# Mutating a nanobody against an SCP2 domain

The starting design is a nanobody (VHH) modelled with all three CDR loops against an SCP2 domain-containing protein from Bacillales. It covers a patch of helix, strand and connecting loops.

Target sequence: MEEIKKLFTEIDGALKDNPEQVKGVQAVYQFNFHEDESTVFQLVLNGENSYTTEGKKESPDCTLTMLKEDFLAMAKGELNGTRAFMSGRLRIKGNMGLALKLQSILATYNQTKNL

Starting nanobody: QVQLVESGGGLVQPGGSLRLSCVASGFTYSPNDFYTSGWFRQAPGKEREGLSRIYSFEGAPTSYSDSVKGRFTISRDNAKNTVYLQMNSLKPEDTAVYYCARSEFNAYSEREFEYWGQGTQVTVSS

Modelled complex:
């Protein structure tokens, strides 16, 4: 859980440092974890006002559910999101188009984080 | 009330065809929302077996069990909230109760499907 909290804190910082990557994007993503059904995170994309948070703050447009270790691997680029979806390691509820867009957005921030 | 209702079952001769329908009601989806539909069957004395699966979005792959691949075709009509199973080249071994099922997420195994119909009997016999 500490690694998950750290990751969302880093994503929140990246959204604030470089809002250009989410300009014009409005979506609420929720992340659930099989190991801990009581703990959720949200990624709220609203242009310059984008943020991450622990807990359900907004109605989600897209909900992703997976193991914590799989989420960390996917965030590092070690687990392909499409393959995880097709195999059932990544469960998606809601807007599928937003799920595909999320993979692109996170990949962009992952590159920025490494620079 | 969320419901799935199968229809189109019945008695058919070997080599014949049937088309099953599964009408869903009581679901509140927007046009871009994702769901999974599947067909299952259970023959007397056997465990229920998964036959086919389809996702609600355009271009998504369909899947089939080896026992029905090439003979059965799953399709959908989202405007009618209906999923179909076209069954061709039917064999006596296809005799079973056929169930449709639905999940609000990408479901792969039987227990991942949240909603189930009551079933429709298909009997393949001379």
């Amino acid at each position: 859980m500490e690694e998950i909290k750290k990751l969302f804190t880093e994503i929140d910082g990246a959204l604030k440092d470089n809002p250009e990557q989410v300009k014009g994007v409005q979506a609420v993503y929720q992340f659930n974890f099989h190991e801990d059904e009581s703990t959720v995170f949200q990624l709220v994309l609203n242009g310059e006002n984008s943020y991450t948070t622990e807990g359900k703050k907004e109605s989600p447009d897209c909900t992703l559910t997976m193991l914590k270790e799989d989420f960390l691997a996917m965030a590092k680029g070690e687990l392909n999101g499409t393959r995880a979806f097709m195999s059932g390691r990544l469960r998606i509820k809601g807007n599928m188009g937003l799920a595909l867009k999320l993979q692109s957005i996170l990949a962009t921030y992952n590159q920025t984080k490494n620079l | 009330q969320v419901q799935l209702v199968e229809s189109g079952g019945g008695l058919v001769q070997p080599g014949g065809s049937l088309r099953l329908s599964c009408v869903a009601s009581g679901f509140t989806y927007s046009p871009n929302d994702f769901y999974t539909s599947g067909w299952f069957r259970q023959a007397p004395g056997k465990e229920r077996e998964g036959l086919s699966r389809i996702y609600s979005f355009e271009g998504a792959p369909t899947s089939y069990s080896d026992s029905v691949k090439g003979r059965f075709t799953i399709s959908r009509d989202n405007a009618k909230n209906t999923v179909y199973l076209q069954m061709n080249s039917l064999k006596p071994e296809d005799t079973a109760v056929y169930y449709c099922a639905r999940s609000e997420f990408n479901a792969y195994s039987e227990r991942e499907f949240e909603y189930w119909g009551q079933g429709t009997q298909v009997t393949v016999s001379s």

Numbering is sequential along each chain and follows no antibody scheme. Nanobody Phe34 (CDR1) and Phe57 (CDR2) rest on the target's helical residues Phe85 and Met96. In CDR3, Asn106 and Tyr108 hydrogen-bond to the target's backbone, while Glu104 and Glu112 form salt bridges with target Lys93 and Arg91, respectively.

All structures and binding effects here are computed, and confirming them would take experiments. Each mutation is made in the nanobody and judged against the best design so far, initially the starting design.

## 1. Asn106 to Met

Q: Asn106 hydrogen-bonds to the backbone of target Phe85, Leu90 and Ile92, and lies against Phe85. What does Met do here?

A: The mutation is predicted to weaken binding and is dropped. The mutant has no reliable pose, plausibly because methionine cannot replace the amide's hydrogen bonds.

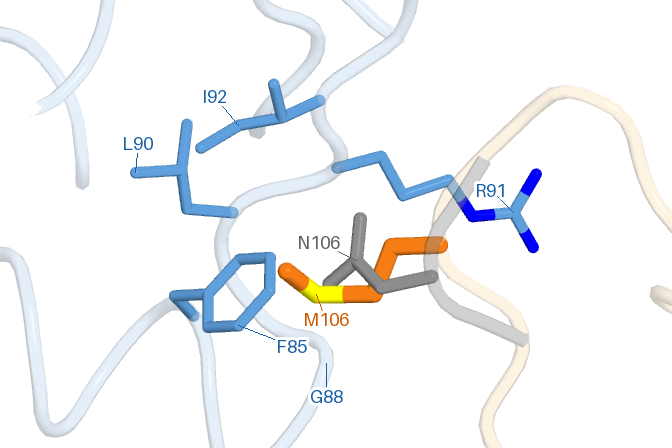
Asn106 to Met laid onto the earlier pose, with the old side chain gray, the new one orange, and target residues including Phe85, Leu90 and Ile92 blue. Each close-up shows one of several predicted models, with close polar atoms joined by dashes; some don't hold up in repeat predictions, and the text doesn't count them.

## 2. Asn106 to Trp

Q: How does Trp fare in place of Asn106, beside the ring of target Phe85?

A: This mutant is predicted to bind worse, so Asn stays. Its placement is uncertain. Tryptophan can donate a hydrogen bond, but its bulk probably prevents the close approach that asparagine makes.

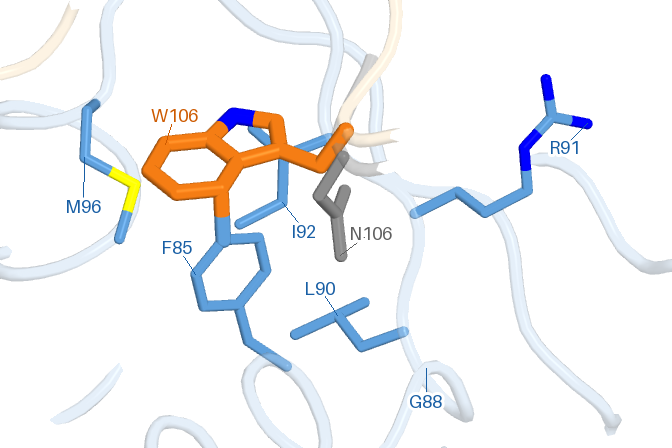
Asn106 to Trp, near target Phe85, Leu90, Ile92 and Met96.

## 3. Asp33 to Pro

Q: Asp33, in CDR1, only grazes target Gly94 and Asn95. What follows if it becomes Pro?

A: The mutant is expected to be a weaker binder and is set aside. No dependable pose emerges. Proline restricts the backbone and may distort the loop that positions neighbouring Phe34.

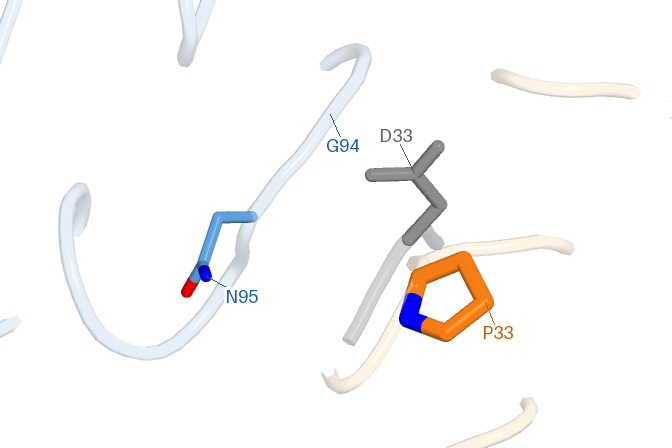
Asp33 to Pro, with target Gly94 and Asn95.

## 4. Asp33 to Tyr

Q: What if Asp33, at the fringe of target Gly94 and Asn95, becomes Tyr?

A: Predicted binding is about the same, and Asp stays. Tyr33 leans on target Gly94, and nanobody Phe105 gains contact with target Ile92, but these additions apparently count for little.

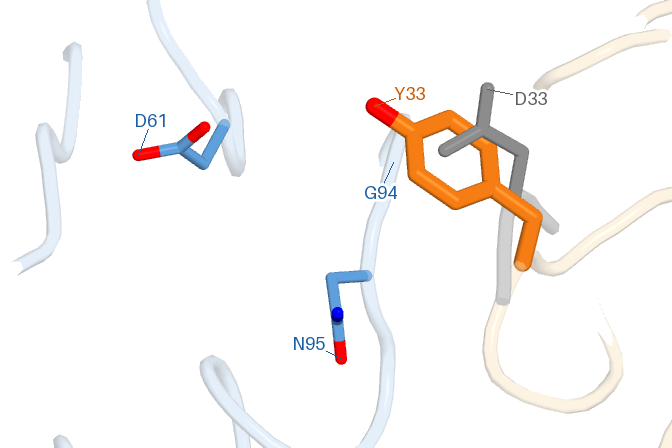
Asp33 to Tyr, with target Asp61, Gly94 and Asn95.

## 5. Asn106 to Glu

Q: Asn106 offers the target's backbone a neutral amide. What happens with the carboxylate of Glu?

A: The change is predicted to weaken binding and is not kept. The new contacts are uncertain. Glutamate is longer and, when charged, cannot donate hydrogen bonds, so it probably suits backbone carbonyls poorly.

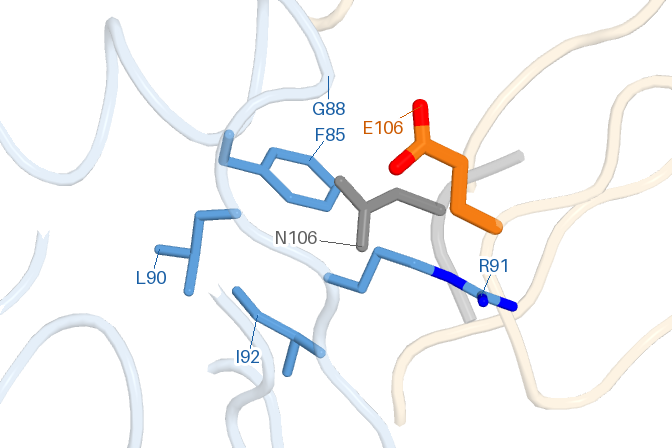
Asn106 to Glu, near target Phe85, Leu90, Arg91 and Ile92.

## 6. Phe57 to Ala

Q: Phe57 sits against target Phe85 and Met96. What comes of trimming it to Ala?

A: The mutant is predicted to bind about as well, and Phe is retained. Ala57 makes no lasting target contact, which suggests that the ring contributes little despite touching the hydrophobic patch.

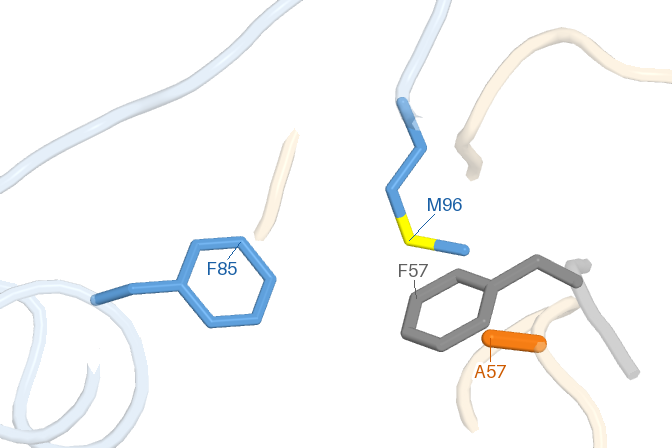
Phe57 to Ala, with target Phe85 and Met96.

## 7. Asn106 to Phe

Q: Asn106 both touches target Phe85 and bonds to its backbone. How does Phe compare?

A: A weaker binder is expected, so Asn remains. The mutant cannot be placed with confidence. A nonpolar ring would likely cover backbone groups without supplying a hydrogen-bond partner.

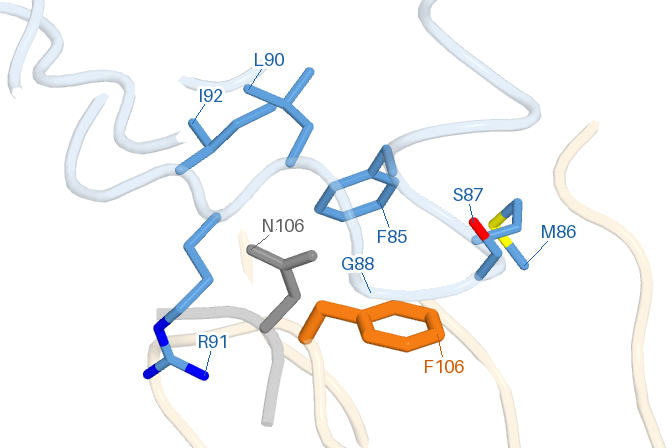
Asn106 to Phe, near target Phe85, Met86, Leu90 and Ile92.

## 8. Asn106 to Tyr

Q: What does Tyr, a ring with a hydroxyl, do where Asn106 meets the target's backbone?

A: It is predicted to weaken binding and is discarded. The pose is unresolved, but the hydroxyl probably sits too far out to stand in for the short amide.

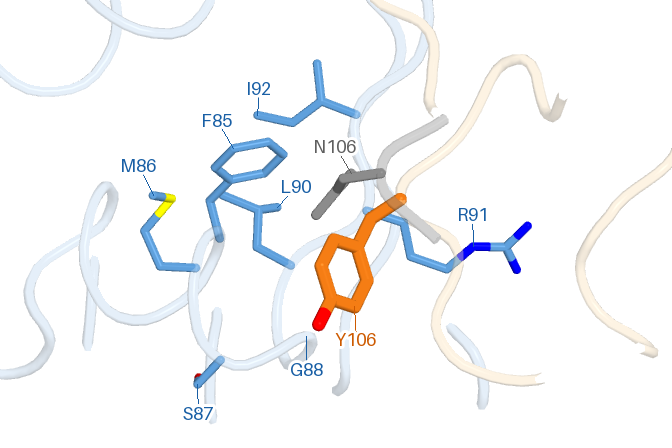
Asn106 to Tyr, near target Phe85, Gly88, Leu90 and Ile92.

## 9. Tyr108 to Pro

Q: Tyr108 hydrogen-bonds to the backbone of target Phe85 and Met86 and rests on Ser87 and Gly88. What is the effect of Pro?

A: The mutant is predicted to bind worse, and Tyr stays. No trustworthy pose is found. Losing tyrosine's contacts, constraining CDR3, or both could be responsible.

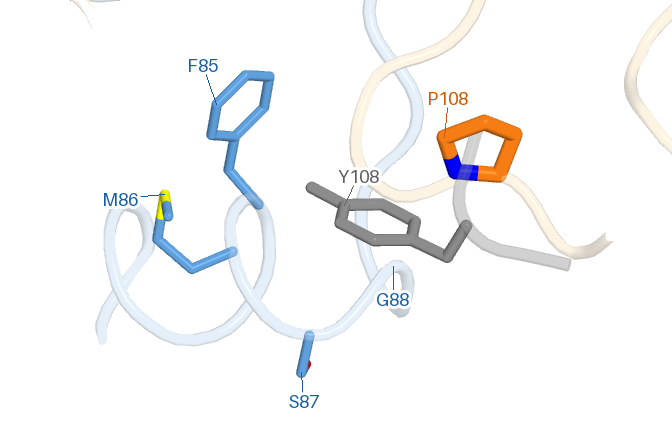
Tyr108 to Pro laid onto the earlier pose, with target Phe85, Met86, Ser87 and Gly88.

## 10. Phe34 to Leu

Q: Phe34 presses on target Phe85 and Met96, and its backbone hydrogen-bonds to that of target Gly94. What happens with Leu?

A: This mutation is predicted to strengthen binding greatly, and the mutant becomes the best design so far. Leu34 keeps those contacts and also reaches target Ile92. Its smaller, branched side chain probably fits this hydrophobic patch more snugly than a flat ring.

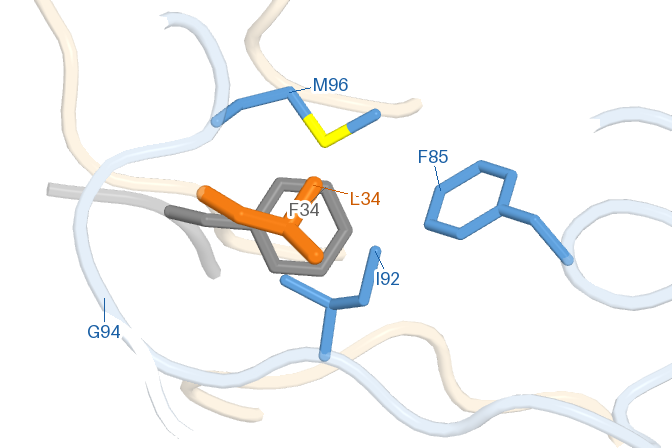
Phe34 to Leu, with target Phe85, Ile92, Gly94 and Met96.

## 11. Phe105 to Ile

Q: In the Leu34 design, CDR3's Phe105 lies along target strand residues Arg91 and Lys93. How does Ile fare?

A: Predicted binding hardly changes, so Phe stays. Ile105 touches target Ile92 and Lys93, while nanobody Asn106 and Tyr108 pick up contact with target Arg91. The packing seems to be redistributed without net gain.

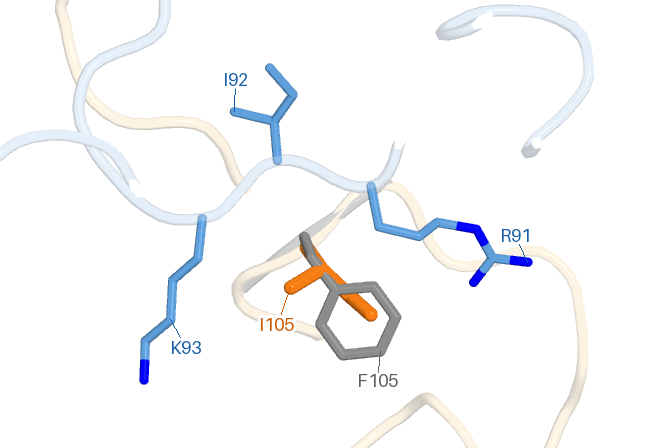
Phe105 to Ile, with target Arg91, Ile92 and Lys93.

## 12. Asp33 to Ala

Q: Asp33 now rests against target Gly94. What does shortening it to Ala do?

A: The mutant is expected to be a comparable binder and is not adopted. Ala33 only brushes target Gly94, suggesting that neither this packing nor the negative charge matters much.

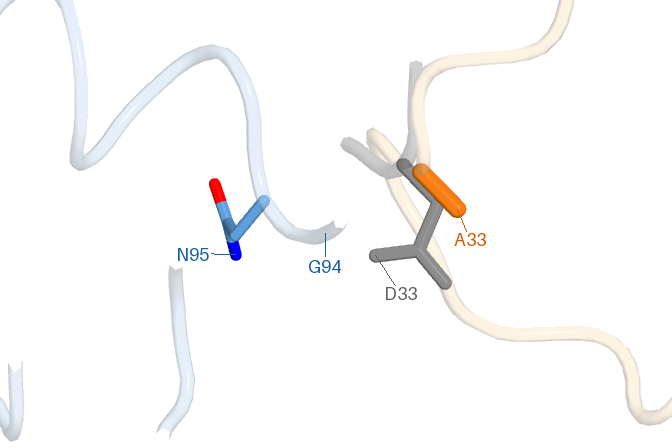
Asp33 to Ala, with target Gly94 and Asn95.

## 13. Phe57 to Ile

Q: Phe57 still contacts target Phe85 and Met96. What if it becomes Ile?

A: Binding is predicted to stay level, and Phe remains. Ile57 meets target Met96 but loses Phe85. As with Ala, the ring appears dispensable.

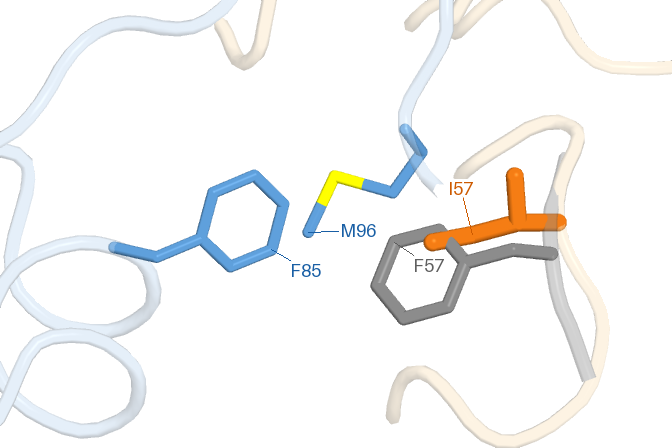
Phe57 to Ile, with target Phe85 and Met96.

## 14. Leu34 to Arg

Q: Leu34 nestles against target Phe85, Ile92 and Met96, with a backbone hydrogen bond to Gly94. How does Arg compare?

A: The mutant is predicted to bind far worse, so Leu is kept. There is no reliable pose. A long, charged side chain is probably costly to bury among these nonpolar residues.

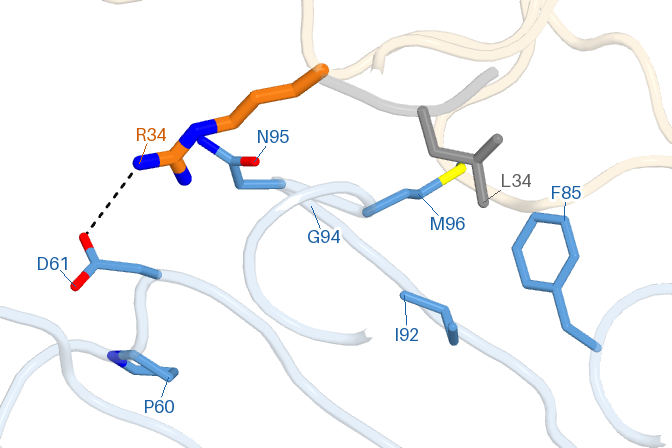
Leu34 to Arg, near target Asp61, Phe85, Ile92 and Met96.

## 15. Tyr55 to Phe

Q: Tyr55, in CDR2, makes only glancing contact with target Met86. What happens when mutation to Phe removes its hydroxyl?

A: The mutant is expected to be a stronger binder and becomes the best design so far. Phe55 still only skims target Met86, and nanobody Tyr108 loses its hydrogen bond to that residue's backbone. The contacts do not explain the gain.

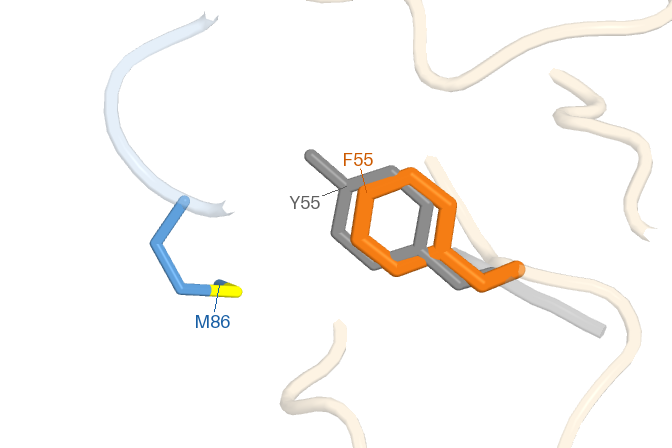
Tyr55 to Phe, with target Met86.

## 16. Asn32 to His

Q: In the design carrying Leu34 and Phe55, CDR1's Asn32 shares a backbone-to-backbone hydrogen bond with target Met96. What does His change?

A: Predicted binding is much the same, and Asn stays. His32 keeps the bond, presumably because it does not involve the side chain.

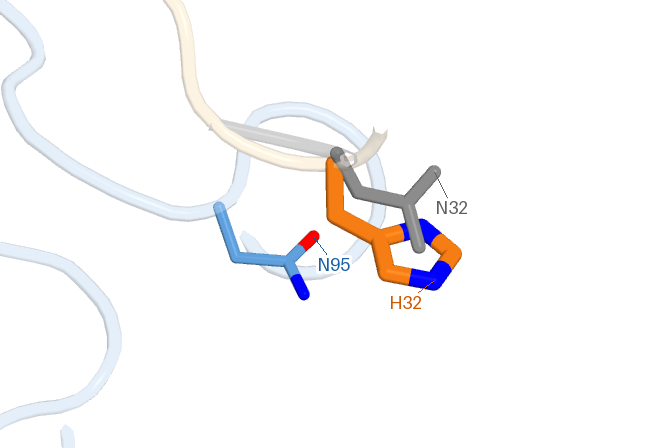
Asn32 to His, with target Asn95.

## The final design

The best design overall combines Phe34 to Leu with Tyr55 to Phe. It is predicted to bind far better than the starting design, and its interface is modelled with confidence.

Final nanobody: QVQLVESGGGLVQPGGSLRLSCVASGFTYSPNDLYTSGWFRQAPGKEREGLSRIFSFEGAPTSYSDSVKGRFTISRDNAKNTVYLQMNSLKPEDTAVYYCARSEFNAYSEREFEYWGQGTQVTVSS

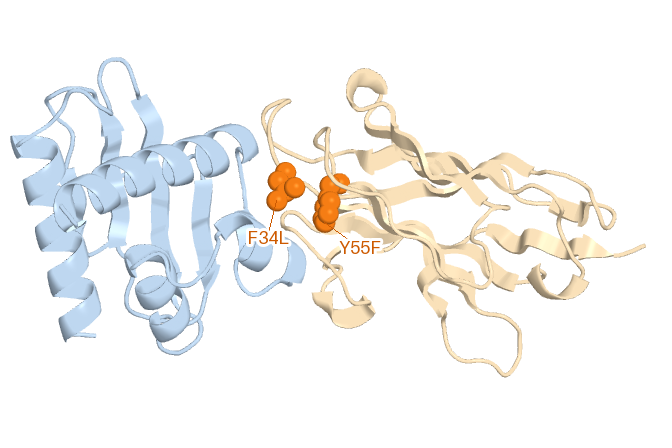
The final complex, with the target pale blue, the nanobody pale orange, and the changed side chains Leu34 and Phe55 as orange spheres.

## What this target wants from a binder

The predictions favor a compact hydrophobic side chain at nanobody position 34, against target Phe85, Ile92 and Met96, with Leu far ahead of both Phe and Arg. At position 106 they favor Asn over every replacement tried, probably because its small amide matches the target's exposed backbone. They also prefer Phe to Tyr at position 55, for reasons that remain unclear.

Around this core, the backbones of nanobody residues 32 and 34 pair with target Met96 and Gly94, and nanobody Tyr108 bonds to the backbone of target Phe85. The salt bridges from nanobody Glu104 and Glu112 persist, as does the contact of Pro61 with target Met86, although no mutant tests their value.

Nanobody positions 32, 57 and 105 tolerate the substitutions tried, and position 33 accepts Ala or Tyr, so gaining or losing a contact need not shift predicted binding. The predictions argue against Arg at 34, larger side chains at 106, and proline at 33 or 108.